Q: What is the starting design, and how does it sit on its target?

A: It is a 70-residue, three-helix minibinder against arsenate reductase from a Flavobacteriales bacterium. All structures and binding changes here are computed predictions, not observations.

Q: The target sequence is: MLKATFFYLKTCDTCRRILKELSVPDGLVLREIKTSPVTPTELENIKDHFASYEELFNKRAVKFRSIDSSSFKDVDYKKLLLSDYTFLKRPVLLMEDKAFAGNSKATVLQMMLALKQK

The starting binder is: QRKLSREEEEALRRASRRFLRIAEVEIGDGEAAAQVRHFFRNPSPKEQEEALEDERAHQRRRRKRRKKNQ

Backbone model:
């Protein structure tokens, strides 16, 4: 049985494309992060697969434009990630042994490959 | 677009081999392998930058995992 969670936004074109192409496999949990923001525990479970909270951070977020990040430590990215759903990269695919975050073609290719693995 | 350094060219080759191994060995799916080969055969400049960043992130995660296990 697949144990994976897909964190997404309904308005994200990449997220919609992935969901349409995959015919959501059994065992994939869907988490829409605007209506149900990522919990601290979920963020930590995701972060365990990355080197830093910065790797999970969406620097294109509108609310980030007014924030001076020149002196940020990684804990500052963590605080922002928990403060507003727009700061988390999307989509995020979290599996037992790996995770992927973001909408680049390389990352999406990896998500599609990972969901095909059985 | 920009000229890739030798290190960056090597990083793209590592990424290509990693993705292809997943498709051919771990999945065993010829269509998946073809998609990987297509992506890496002649990526656009944007696709190159994306693959380079993905490979850097992969290497950072490998280094973190090794330190945690030591």
């Amino acid at each position: 049985m697949l144990k994976a969670t897909f964190f997404y936004l309904k308005t994200c074109d990449t997220c919609r494309r992935i969901l349409k192409e995959l015919s959501v496999p059994d065992g994939l949990v869907l988490r829409e992060i605007k209506t149900s923001p990522v919990t601290p525990t979920e963020l930590e479970n995701i972060k365990d697969h990355f080197a830093s909270y910065e790797e999970l951070f969406n620097k294109r977020a509108v609310k980030f434009r007014s924030i001076d990040s020149s002196s940020f430590k990684d804990v500052d990215y963590k605080k922002l990630l928990l403060s507003d759903y727009t700061f988390l990269k999307r989509p995020v695919l979290l599996m037992e042994d790996k995770a992927f975050a973001g909408n680049s073609k390389a990352t999406v290719l990896q998500m599609m490959l990972a969901l095909k693995q059985k | 677009q920009r000229k890739l350094s030798r290190e960056e060219e090597e990083a793209l080759r590592r990424a290509s081999r990693r993705f292809l191994r997943i498709a051919e060995v771990e999945i065993g799916d010829g269509e998946a392998a073809a998609q990987v080969r297509h992506f890496f055969r002649n990526p656009s400049p944007k696709e190159q930058e994306e693959a380079l960043e993905d490979e850097r992130a992969h290497q950072r995660r490998r280094r973190k995992r090794r330190k945690k296990n030591q």

Which residues meet?

A: Binder helices 1 and 2 lay F19, I22, I27, V36 and F39 along the target's helical stretch from K105 to Q117. Helix 3 runs past target S104 and K105 toward H49, F50, A51 and E55. Each step is compared with the reference, the best design so far.

Q: Does Q35K+D54L make this a weaker binder?

A: Not weaker; far stronger, by prediction. On helix 2, Q35 only grazes target L109, whereas lysine rests against M112. On helix 3, L54 trades aspartate's hydrogen bond to target Q110 for nonpolar contact with A106 and Q110. Burying leucine probably costs less than burying a charge, though neither substitution is isolated. Both enter the reference.

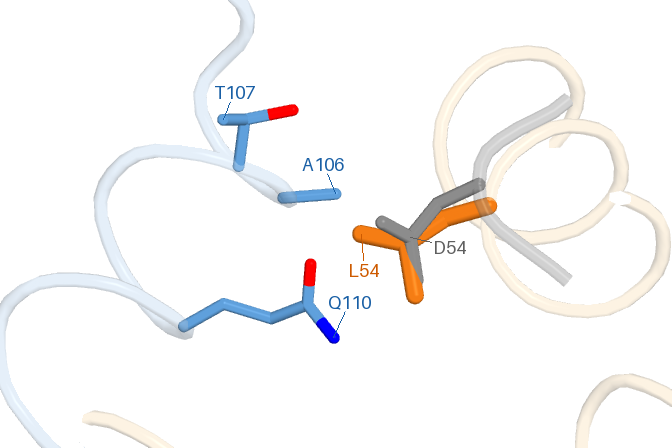
D54L beside target A106, T107 and Q110, with the old side chain gray, the new one orange and target residues blue. Dashes in these pictures mark polar contacts in a single prediction; the text follows the consensus of the predictions, so the two can differ.

Q: Would F39P be a stronger or a weaker candidate?

A: Much weaker, the prediction suggests. F39, on helix 2, covers target K105, A106 and L109, and the variant has no reliable pose. Proline likely both removes that cover and disrupts the helix.

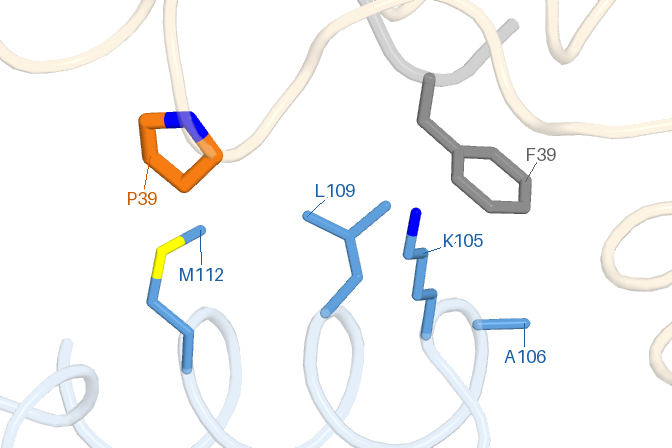
F39P overlaid on the earlier pose, near target K105, A106 and L109.

Q: Can you tell me whether A23M+E26D improves or worsens binding?

A: It is predicted to worsen it greatly, leaving the placement uncertain. On helix 1, A23 brushes target L113 and E26 hydrogen-bonds to Q117. Methionine may crowd the site, or aspartate may fall short.

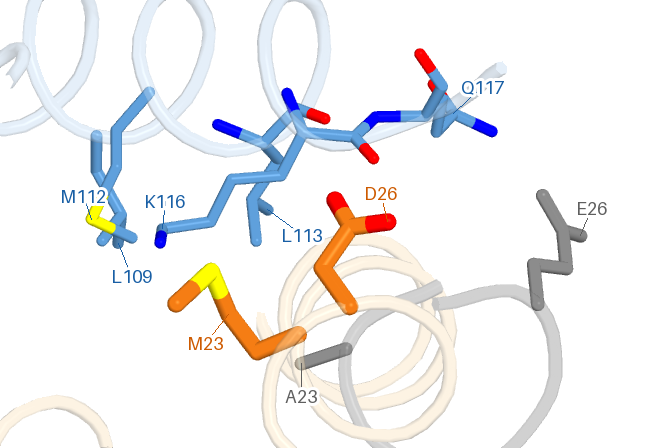
A23M+E26D overlaid on the earlier pose, near target L113 and Q117.

Q: Does E50Y+R61I make a better binder?

A: No, a far worse one in the model, without a dependable pose. On helix 3, E50 touches target S104 and hydrogen-bonds to the K105 backbone, while R61 meets H49 and F50 and now pairs with E55. Both charges disappear together, so their effects cannot be separated.

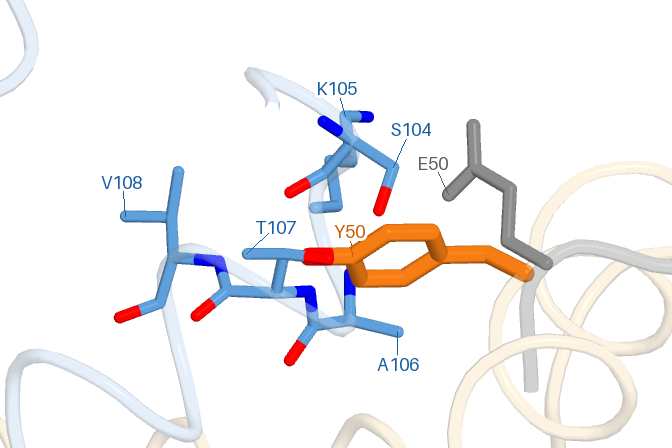
E50Y overlaid on the earlier pose, near target S104 and K105.

Q: What's E26K+V36I likely to do to binding?

A: Likely diminish it sharply, and no convincing pose emerges. Lysine reverses the charge that faces target Q117, near the positive K116. Isoleucine adds bulk where V36, on helix 2, meets target L109 and L113. Either could be responsible.

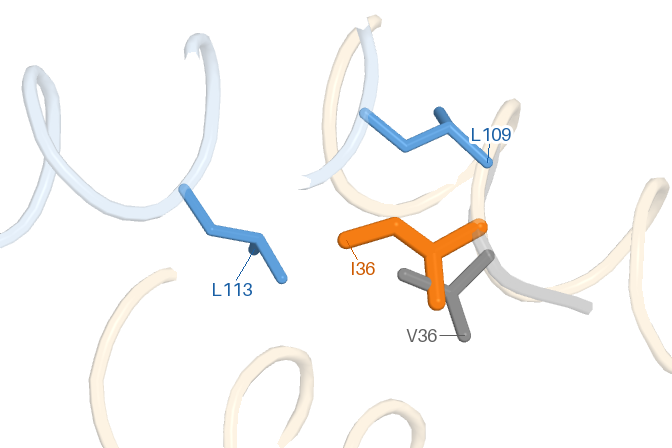
V36I beside target L109 and L113.

Q: Might R61A weaken binding?

A: No, it is predicted to strengthen it. Alanine gives up arginine's contact with target F50 and salt bridge to E55, and only skims H49. Elsewhere, binder L54 reaches target T107 and binder K64 hydrogen-bonds to the target K47 backbone, while binder E50 loses its bond to K105. A small side chain may let helix 3 settle differently. A61 is carried forward.

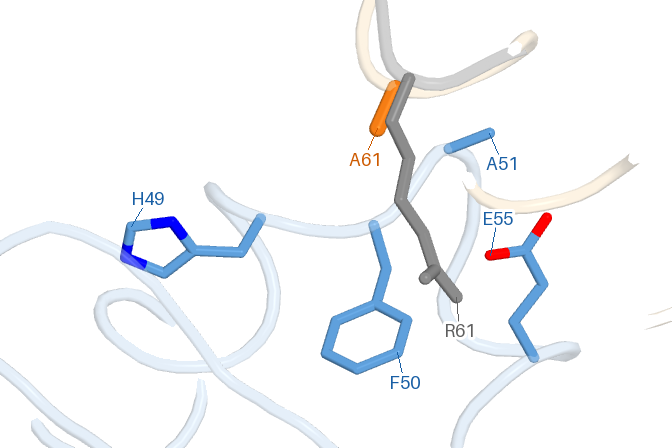
R61A beside target H49, F50 and E55.

Q: Would I27D+E47R be stronger or weaker?

A: Far weaker, it seems from the model, which cannot place it confidently. I27, on helix 1, lies against target L113, K116 and Q117, and E47, on helix 3, forms a salt bridge with K105. Charging a nonpolar contact and pointing arginine at lysine are both plausible causes.

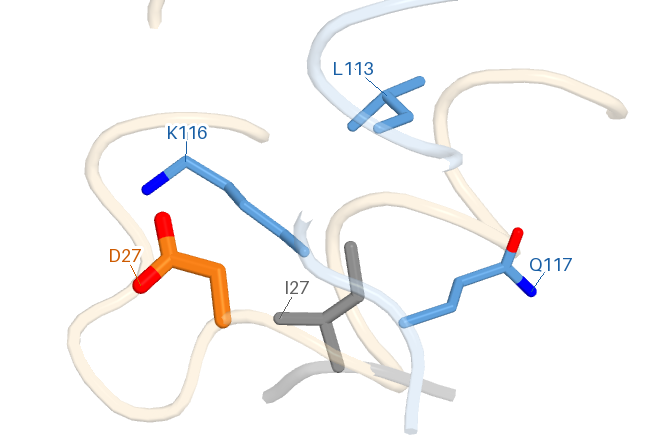
I27D overlaid on the earlier pose, near target L113, K116 and Q117.

Q: Does R60Q improve or worsen binding?

A: It worsens predicted binding. R60, on helix 3, touches target A51 and pairs with E55, while glutamine holds no lasting contact. Other contacts shift, including the loss of binder L54's contact with target T107. Arginine's charge and reach probably anchor this end.

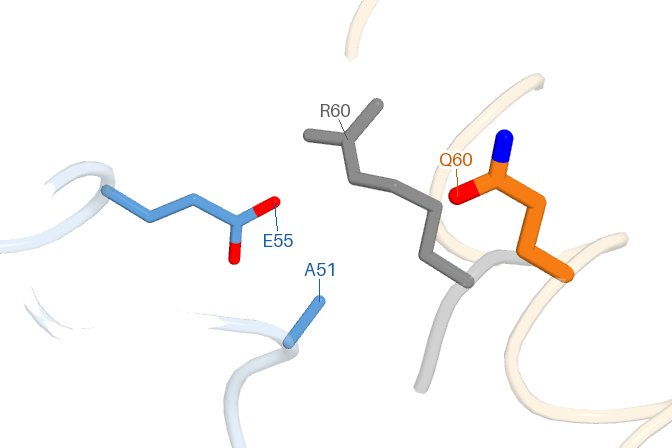
R60Q beside target A51 and E55.

Q: Does E26L+K64Q make a better binder?

A: No, a much worse one by prediction, with an unresolved pose. Leucine cannot make E26's hydrogen bond to target Q117. Glutamine removes a positive charge near target K47, but K64, on helix 3, also hydrogen-bonds to the backbone of target K47, D48 and F50. Either loss could matter.

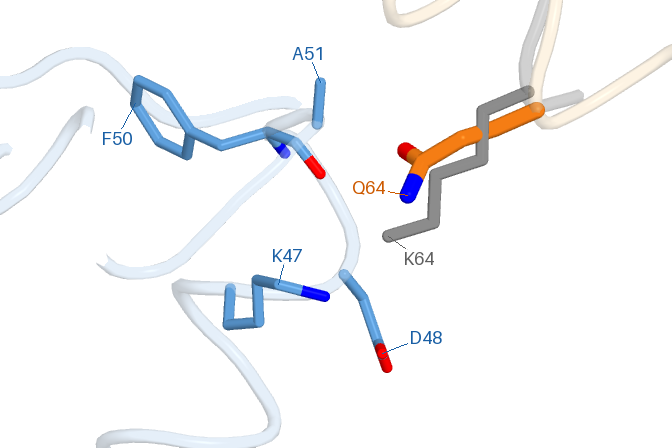
K64Q overlaid on the earlier pose, near target K47, D48 and F50.

Q: What's A32W+R60L likely to do?

A: Likely reduce binding greatly, leaving no trustworthy pose. A32, on helix 2, lightly touches target M112, L113 and K116, where tryptophan may not fit. Leucine also forfeits R60's salt bridge to target E55.

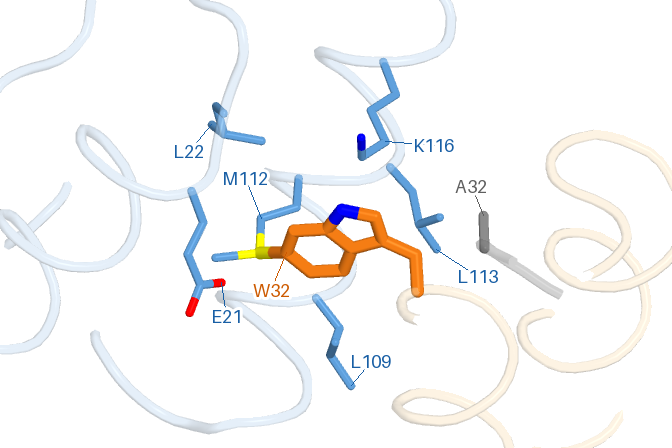
A32W beside target M112, L113 and K116.

Q: Is the I27L+E47D variant a weaker binder?

A: Not weaker; it is computed to be stronger. L27 keeps contact with target K116 and Q117 but leaves L113, and D47 keeps the salt bridge to K105. Binder A32 gains contact with target K116, while V36 loses L113. Both substitutions preserve their chemistry and perhaps refine the fit, but the contacts do not clearly explain the gain. Both join the reference.

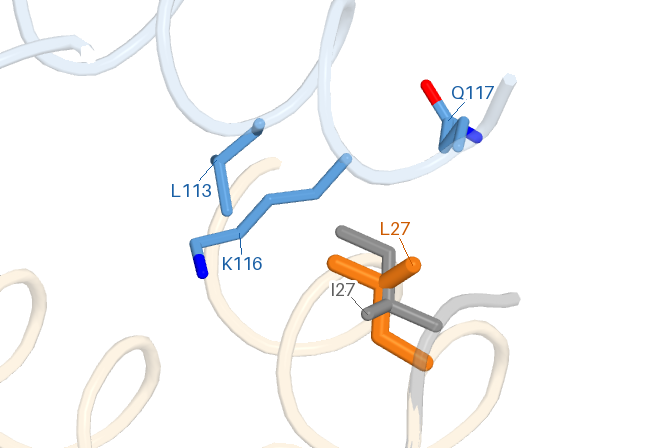
I27L beside target L113, K116 and Q117.

Q: Would I22N be a stronger or a weaker candidate?

A: Far weaker, it seems, with no reliable modelled pose. I22, on helix 1, nestles against target L113 and Q117. A polar amide probably makes a poor neighbor for that leucine.

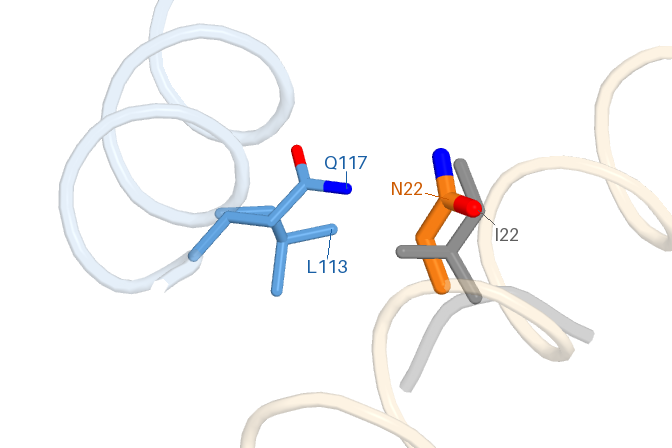
I22N beside target L113 and Q117.

Q: Can you tell me whether I22V+Q48I improves or worsens binding?

A: The prediction is far worse, and the pose doubtful. Valine trims the side chain facing target L113 and Q117, while binder Q48, on helix 3, has no persistent target contact to lose. This pair alone cannot show which matters.

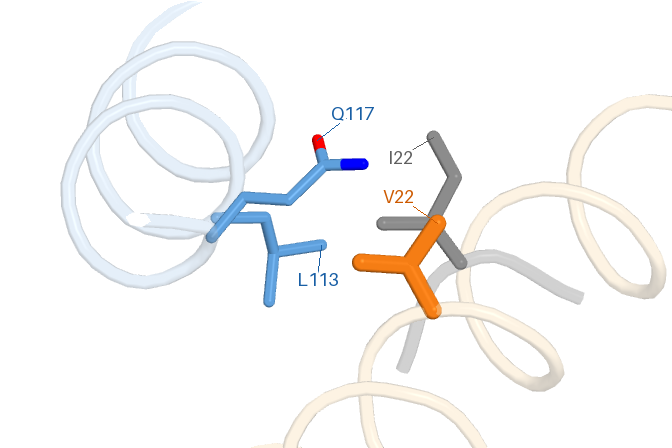
I22V beside target L113 and Q117.

Q: Does K46E make a better binder?

A: No, a far worse one by prediction. Neither side chain at this helix 3 position holds the target, yet binder D47 loses its salt bridge to K105, L54 loses T107 and R60 loses A51. A further negative charge beside D47 and E50 may unsettle the helix.

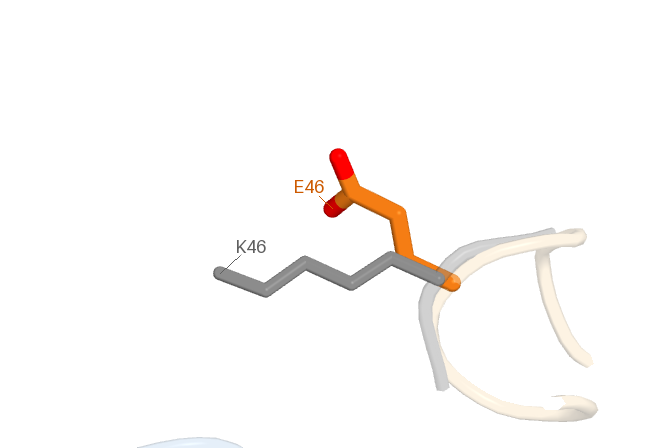
K46E with the old binder overlaid on the new pose, and no target residue close enough to draw.

Q: What's R21H+I22V likely to do?

A: Likely little, as predicted binding is about the same. Position 21, on helix 1, stays clear of the target, and V22 retains contact with target L113 and Q117. Valine thus seems tolerable, at least alongside H21. The reference is unchanged.

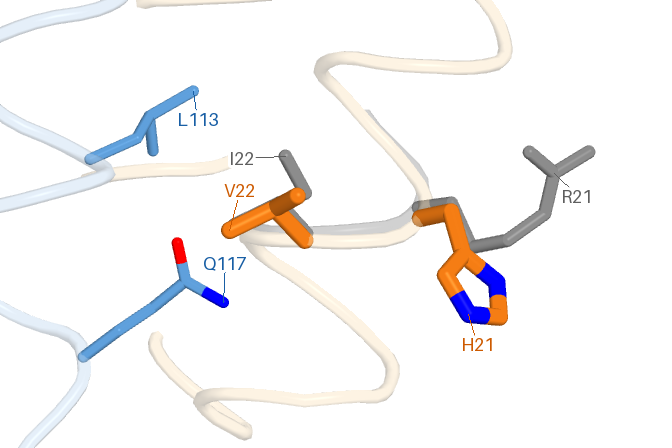
R21H+I22V near target L113 and Q117.

Q: Does Q48I alone weaken binding?

A: Yes, greatly, in the model. Isoleucine makes no lasting target contact either, but binder A32, K35 and D47 lose their snug contacts with target K116, M112 and K105 respectively. The effect appears indirect, perhaps through altered helix arrangement, and could account for the I22V+Q48I result.

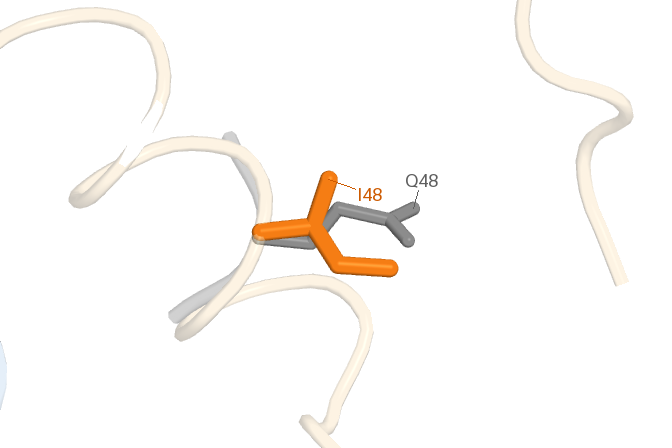
Q48I with the old binder overlaid on the new pose, and no target residue close enough to draw.

Q: Would R21H+K68L be stronger or weaker?

A: Much weaker, the prediction says. Neither position 21 nor 68, near the end of helix 3, steadily touches the target before or after. Still, binder D47 loses its hold on target K105, and A32 loses K116. R21H's earlier tolerance casts suspicion on K68L, but it is not isolated and the mechanism is unclear.

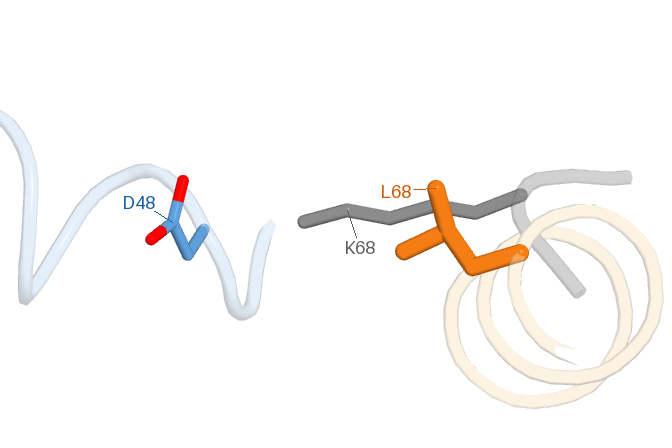
K68L near target D48.

Q: Which design is best overall?

A: It carries I27L+Q35K+E47D+D54L+R61A and is predicted to bind far better than the start, with a confidently modelled interface.

Its sequence is: QRKLSREEEEALRRASRRFLRIAEVELGDGEAAAKVRHFFRNPSPKDQEEALELERAHQRARRKRRKKNQ

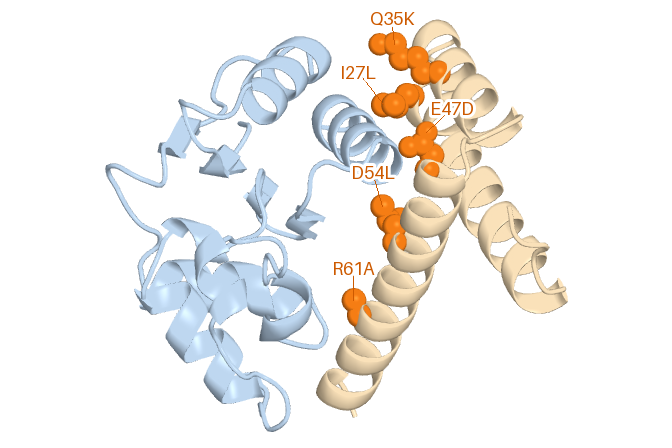
The final complex, with the target pale blue, the binder pale orange and side chains that differ from the start as orange spheres.

Q: What does this target want from a binder?

A: The predictions favor nonpolar cover along target A106 to Q117: aromatic F19 and F39, aliphatic side chains at 22, 27, 36 and 54, and K35 against M112. Around that, the best design places acids at 47 for target K105, 29 for K116 and 26 for Q117. R60 pairs with target E55, K64 bonds to the F50 backbone, and alanine is favored over arginine at 61.

They disfavor proline at 39, a polar residue at 22 and losing the charge at 60. Bulk at 23, 32 or 36 and replacing E26 are suspect, though seen only in pairs. Binder K46 and Q48 are best preserved too, since even residues that make no steady target contact can sway predicted binding.